# Mutating a nanobody against a pyrrolo-quinoline quinone repeat protein

The target is a pyrrolo-quinoline quinone repeat domain-containing protein from Chloroflexota, possibly a single domain of it: MSGSVYIGSEDFTLRAFDSATGTPLWSYLTGGQVLGGPTATSSAVYFGSNDNNVYALDASTGANLWTVDRQRKWDTFGPENKRDYCR

The starting nanobody, numbered sequentially along its chain: EVQLVESGGGLVQPGGSLRLSCAASGRTFSIKVMAWFRQAPGQEREFVAGILWRGGETLYADSVRGRFTNSRDNSKNTLYLQMNSLRAEDTAVYYCAAGSRGYVSRNSLPSDFDYWGQGTLVTVSS

Predicted structure:
């Protein structure tokens, strides 16, 4: 893996630490608990949060690359009318 | 709105110490992160130390790690920076910053923060 360790927390954060020294590198606060183990590559960290989102963050900086909220999209349109009223 | 007021700056000799304070007031419930930046003459504003207002670790720029200690008192909405073993290159205006996005990195940028204090001058000179 990379030279970083990524830890999810019940305090709603995903945190990154230097694997050799334990020095904190970055922290990212979500809207819910981060309980599952993240999956990391050399460039990105992927994880789920109890806020119903999946996050991808830059592995070195913690900057958000993308976020997907599957539940909110479907809740907006309702079952009878699948057309996008928001346009 | 959030107002930030820094204090504690001054003149100090190399090897000396100072403690900066940043008091937050106003709509402080919106604050998710607070940080210290500094700006030396002729330089861009650079990150010094930061912390998520809930939970997170304090992050430090490499140039100050081990010498500076960030701490907070949530009951007073106040962020502190204890600066030890000061060097001439620490001379700068120190700014307190706060943001509503819950993200901090040891390489955080000024654009990551929404609210700024007026700055407090720290001069390290013999």
């Amino acid at each position: 893996m990379s030279g970083s360790v990524y830890i999810g927390s019940e305090d709603f954060t995903l945190r990154a630490f230097d694997s050799a020294t334990g020095t904190p590198l970055w922290s990212y606060l979500t809207g819910g608990q981060v309980l599952g183990g993240p999956t990391a590559t050399s460039s990105a960290v992927y994880f789920g949060s109890n806020d119903n989102n999946v996050y991808a963050l830059d592995a070195s900086t913690g900057a958000n690359l993308w976020t997907v909220d599957r539940q909110r999209k479907w809740d907006t349109f309702g079952p009878e009318n699948k057309r996008d009223y928001c346009r | 709105e959030v107002q930030l007021v820094e204090s504690g700056g001054g003149l100090v000799q190399p090897g000396g110490s100072l403690r900066l304070s940043c008091a937050a007031s106003g709509r402080t419930f919106s604050i998710k992160v607070m940080a210290w930046f500094r700006q030396a003459p002729g330089q861009e504003r650079e990150f010094v130390a930061g912390i998520l207002w809930r939970g997170g670790e304090t992050l430090y720029a490499d140039s100050v790690r081990g010498r500076f200690t960030n701490s907070r008192d949530n009951s007073k909405n106040t962020l502190y920076l204890q600066m030890n073993s000061l060097r001439a290159e620490d001379t700068a205006v120190y700014y307190c910053a706060a943001g509503s996005r819950g993200y901090v990195s040891r390489n955080s940028l000024p654009s990551d923060f929404d609210y700024w204090g007026q700055g407090t001058l720290v001069t390290v000179s013999s």

Every structure here, and every rise, fall or tie in binding, is computed rather than measured.

## Step 1: S105G

The nanobody's S105, in CDR3, only grazes target L25, W26 and T61. The predicted consequence of S105G is weaker binding. The variant has no reliable pose, perhaps because glycine loosens the loop, and the starting design remains the current lead.

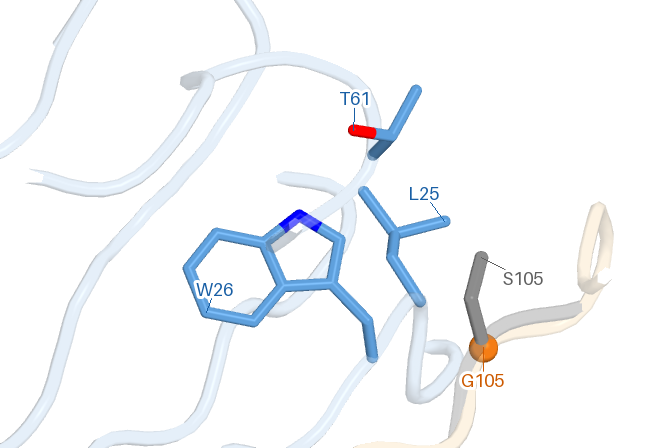
S105G near target L25, W26 and T61, with the old side chain in gray, the new in orange and the target in blue. Throughout, dashed lines are the polar contacts of just the one model drawn; some don't hold up in repeat predictions, and the text doesn't count them.

## Step 2: Y103D

In CDR3, Y103 rests against target Y28, T61, G62 and A63 and hydrogen-bonds to the T61 backbone. Under Y103D, predicted affinity drops sharply. No convincing pose emerges; a small, charged aspartate probably cannot replace the ring's broad surface.

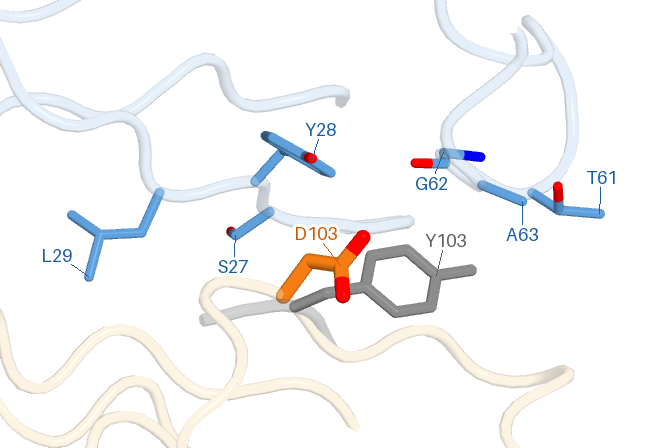
Y103D laid onto the earlier design's pose, near target Y28 and T61 to A63.

## Step 3: L59F

L59, in CDR2, lies against target P24, L25 and W26. The L59F variant takes a large loss in predicted affinity. Its placement is uncertain, but a rigid ring may be too bulky here.

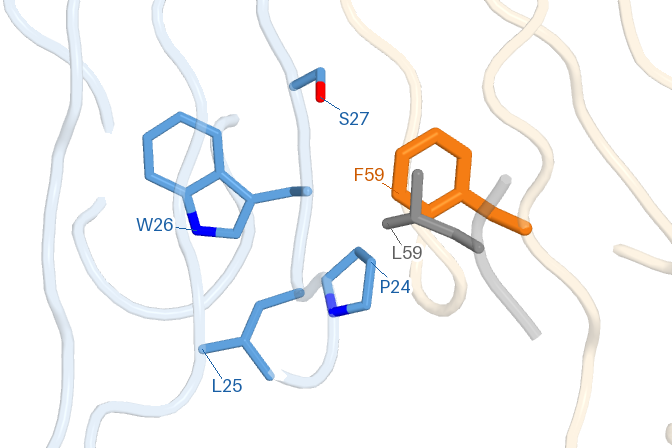
L59F beside target P24, L25, W26 and S27.

## Step 4: E57S

CDR2's E57 forms a salt bridge with target R15 and touches F17 and P24. E57S results in weaker predicted binding. There is no dependable pose to inspect, though losing the charge that pairs with R15 is a likely cause.

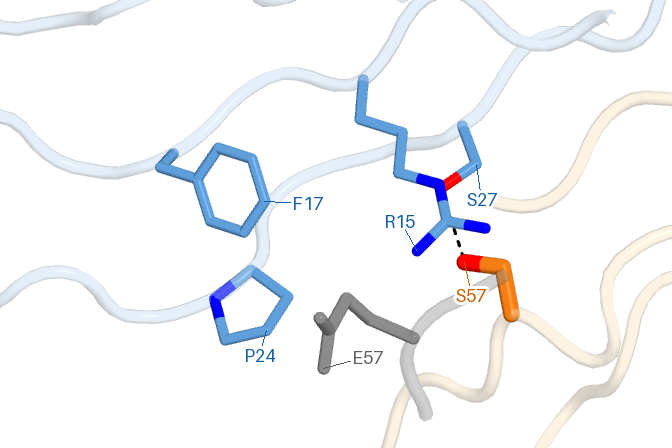
E57S with target R15, F17, P24 and S27.

## Step 5: R106V

R106, in CDR3, leans on target L25 and shares a backbone-to-backbone hydrogen bond with it. Under R106V, predicted affinity stays about level. Valine keeps both interactions, suggesting that arginine's charge is dispensable here. The current lead keeps R106.

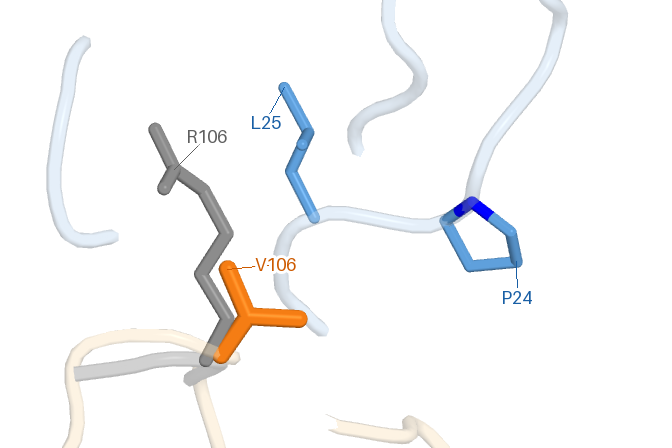
R106V next to target P24 and L25.

## Step 6: E57D and L59S

Two CDR2 residues change together: E57, the partner of target R15, and L59, which covers target P24 to W26. This variant loses predicted affinity and has no trustworthy pose. Serine offers little nonpolar surface, but this step alone cannot separate the mutations.

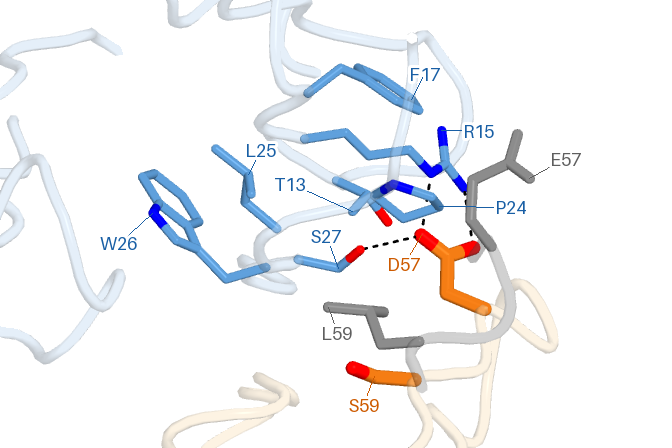
E57D and L59S facing target R15, F17 and P24 to S27.

## Step 7: E57D and L59M

Again E57, which pairs with target R15, becomes aspartate, while L59, against target P24 to W26, becomes methionine. The predicted consequence is stronger binding, and this design becomes the current lead.

D57 keeps the salt bridge and adds a hydrogen bond to target S27, and M59 spans P24 through S27. The nanobody gives up G55's backbone bond to target R15 and framework R65's contact with target T23. Only position 59 differs from step 6, so methionine beats serine beside D57, plausibly by covering more nonpolar surface. Neither mutation's share of the gain is isolated.

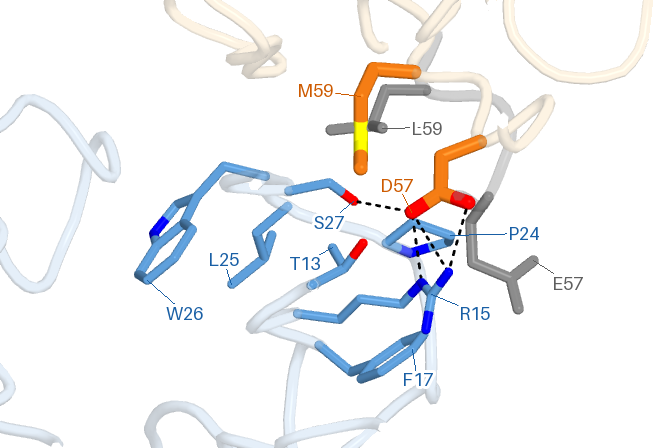
E57D and L59M with target R15, F17 and P24 to S27.

## Step 8: M59L and Y103T

M59, lying along target P24 to S27, returns to leucine, and Y103, against target Y28 and T61 to A63, becomes threonine. With this pair, predicted affinity falls steeply, and no reliable pose remains. Losing the ring is a suspect, given step 2, but the reversion may contribute.

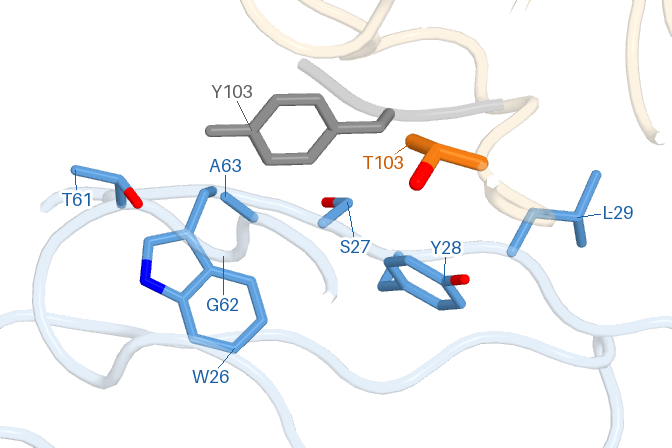
Y103T near target Y28 and T61 to A63.

## Step 9: D57L

D57 holds target R15 by a salt bridge and S27 by a hydrogen bond. The D57L variant shows a loss in predicted affinity.

Leucine touches target R15, F17 and P24 but can make neither polar bond. Elsewhere, the nanobody's L52 reaches target L29, while its S105 loses a hydrogen bond that the current lead makes to the target's T61 backbone. Nonpolar contact seems a poor substitute for the acid.

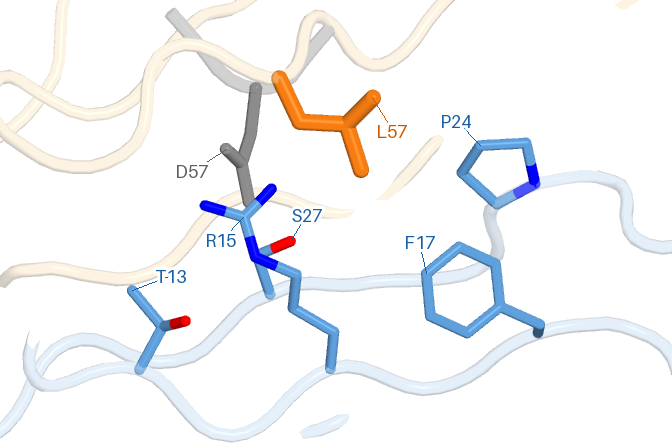
D57L among target R15, F17, P24 and S27.

## Step 10: D57G and T58E

D57, bonded to target R15 and S27, becomes glycine, and its neighbor T58, which just brushes target P24, becomes glutamate. The predicted result is weaker binding.

G57 hardly reaches R15 or S27, and E58 finds no lasting partner. The nanobody's G56 gains a backbone hydrogen bond to target D11, but S105 again loses its bond to target T61. An acid one position along apparently cannot stand in for D57.

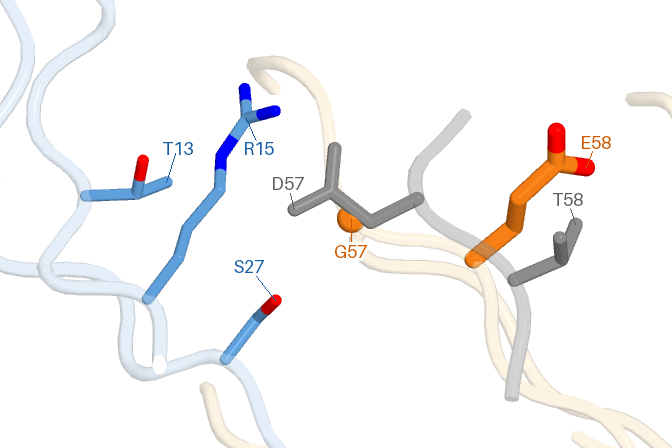
D57G and T58E near target T13, R15 and S27.

## Step 11: G102I and R106W

In CDR3, G102 makes a backbone hydrogen bond with target L29, as R106 does with the L25 it leans on. Under G102I and R106W, predicted affinity plunges. The pose is unresolved; either bulky newcomer might disturb the backbone pairing.

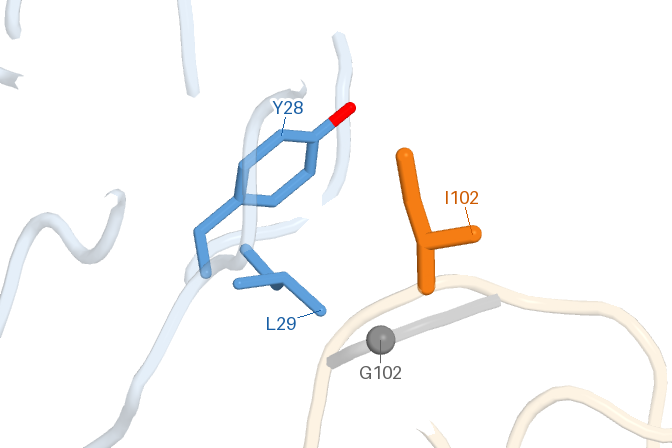
G102I beside target Y28 and L29.

## Step 12: R106L

R106, with its contact and backbone bond to target L25, now changes alone. The R106L variant loses predicted affinity, so arginine stays.

Leucine preserves both interactions, although the nanobody's Y103 loses its contact and hydrogen bond with target T61. Valine was tolerated in the starting design, and the local contacts do not explain the difference.

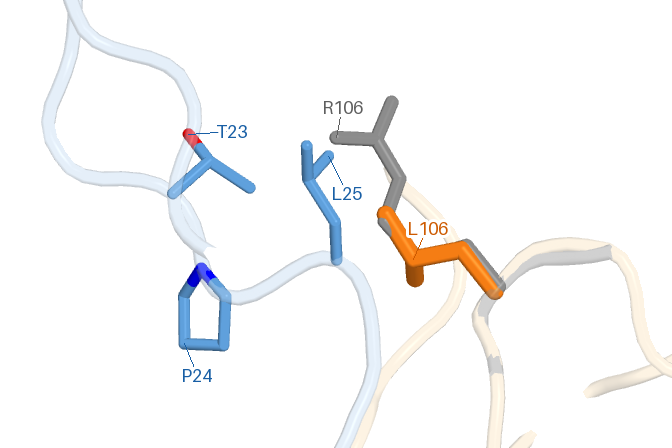
R106L alongside target T23, P24 and L25.

## Step 13: Y103F and V104L

Y103 sits against target Y28 and T61 to A63, hydrogen-bonding to the T61 backbone, while V104 pairs its backbone with target S27. Together, these mutations weaken predicted binding.

F103 retains the ring contacts without the hydrogen bond, and L104 keeps the backbone pairing. The missing hydroxyl or the larger leucine could be responsible.

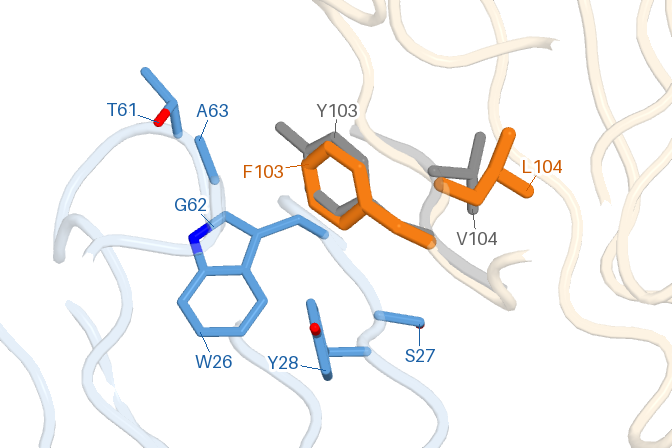
Y103F and V104L with target W26 to Y28 and T61 to A63.

## Step 14: G102N

G102 meets target L29 through a backbone hydrogen bond. Under G102N, predicted affinity rises, and the variant becomes the current lead.

N102 keeps that bond, and the nanobody's S105 now rests against target T61. Meanwhile, Y103 loses its contact and bond with T61, and D57 no longer nestles against target R15, though their salt bridge survives. These shifts do not clearly explain the gain; asparagine may steady the loop better than glycine.

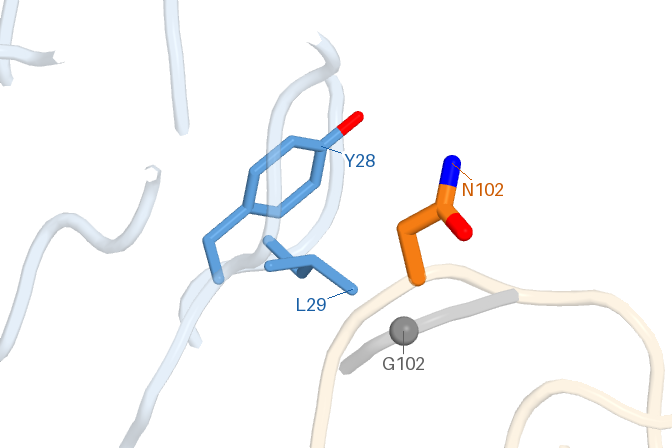
G102N next to target Y28 and L29.

## Step 15: S105N

In the current lead, S105 touches target T61. The S105N variant gains predicted affinity and takes over as the current lead.

N105 lies against target W26 and hydrogen-bonds to the T61 backbone. Its longer polar side chain seems able to link these two stretches of the target.

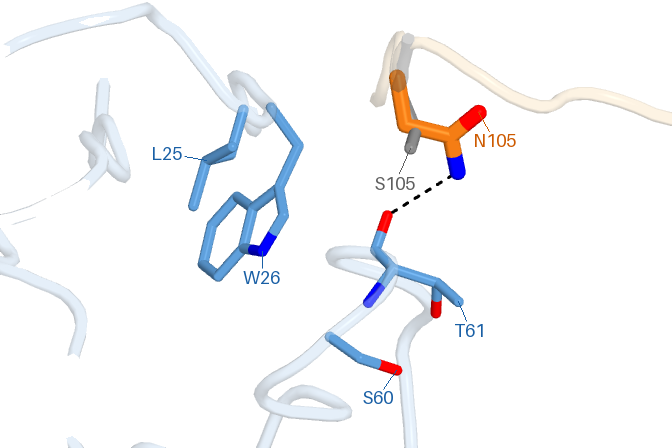
S105N with target L25, W26, S60 and T61.

## Step 16: Y103W and N105M

Y103 contacts target Y28, G62 and A63, while N105 touches target W26 and bonds to the T61 backbone. The predicted consequence of replacing both is much weaker binding.

W103 keeps the same neighbors, whereas M105 touches T61 but loses W26 and the hydrogen bond. Losing the amide is a plausible cause, though tryptophan's bulk may also matter.

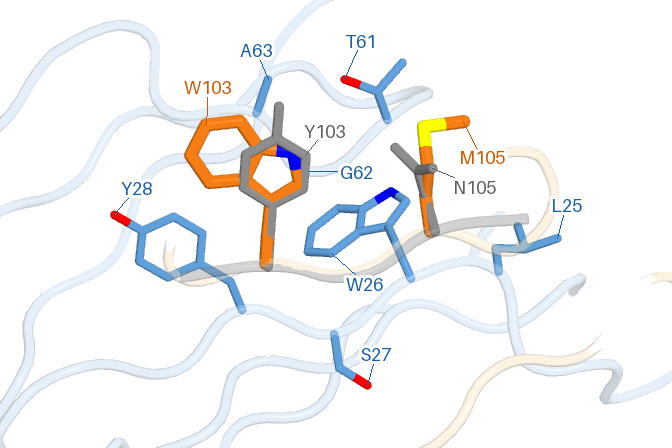
Y103W and N105M near target L25 to Y28 and T61 to A63.

## What this target wants

The best design is the one from step 15, carrying E57D, L59M, G102N and S105N. Its predicted binding is far better than the start's, with moderate confidence in the modelled interface.

Its sequence is: EVQLVESGGGLVQPGGSLRLSCAASGRTFSIKVMAWFRQAPGQEREFVAGILWRGGDTMYADSVRGRFTNSRDNSKNTLYLQMNSLRAEDTAVYYCAAGSRNYVNRNSLPSDFDYWGQGTLVTVSS

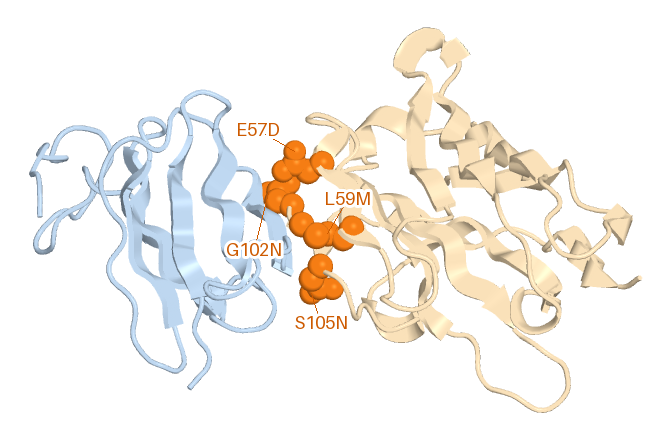
The final complex, with the target in pale blue, the nanobody in pale orange and side chains that differ from the start as orange spheres.

The predictions favor a binder that follows the target's strand from L25 to L29. In CDR3, positions 102 and 104 pair their backbones with target L29 and S27, and R106 rests on L25. Asparagine suits 102, where it ends up touching target Y28, and also 105, where it reaches target W26 and the T61 backbone. Position 103 does best as tyrosine, against target Y28, G62 and A63.

In CDR2, the predictions favor an acid at 57 for target R15 and a flexible, nonpolar side chain at 59 for P24 to W26, with aspartate and methionine the best pair tried. The nanobody's L52 and R54 add contacts with target S27 and L29, respectively.

They disfavor removing the acid at 57, or placing phenylalanine at 59, aspartate at 103, glycine at 105 or leucine at 106. Serine at 59 trails methionine. Bulky replacements across CDR3 also fare poorly in the predictions, though most were tried only in pairs.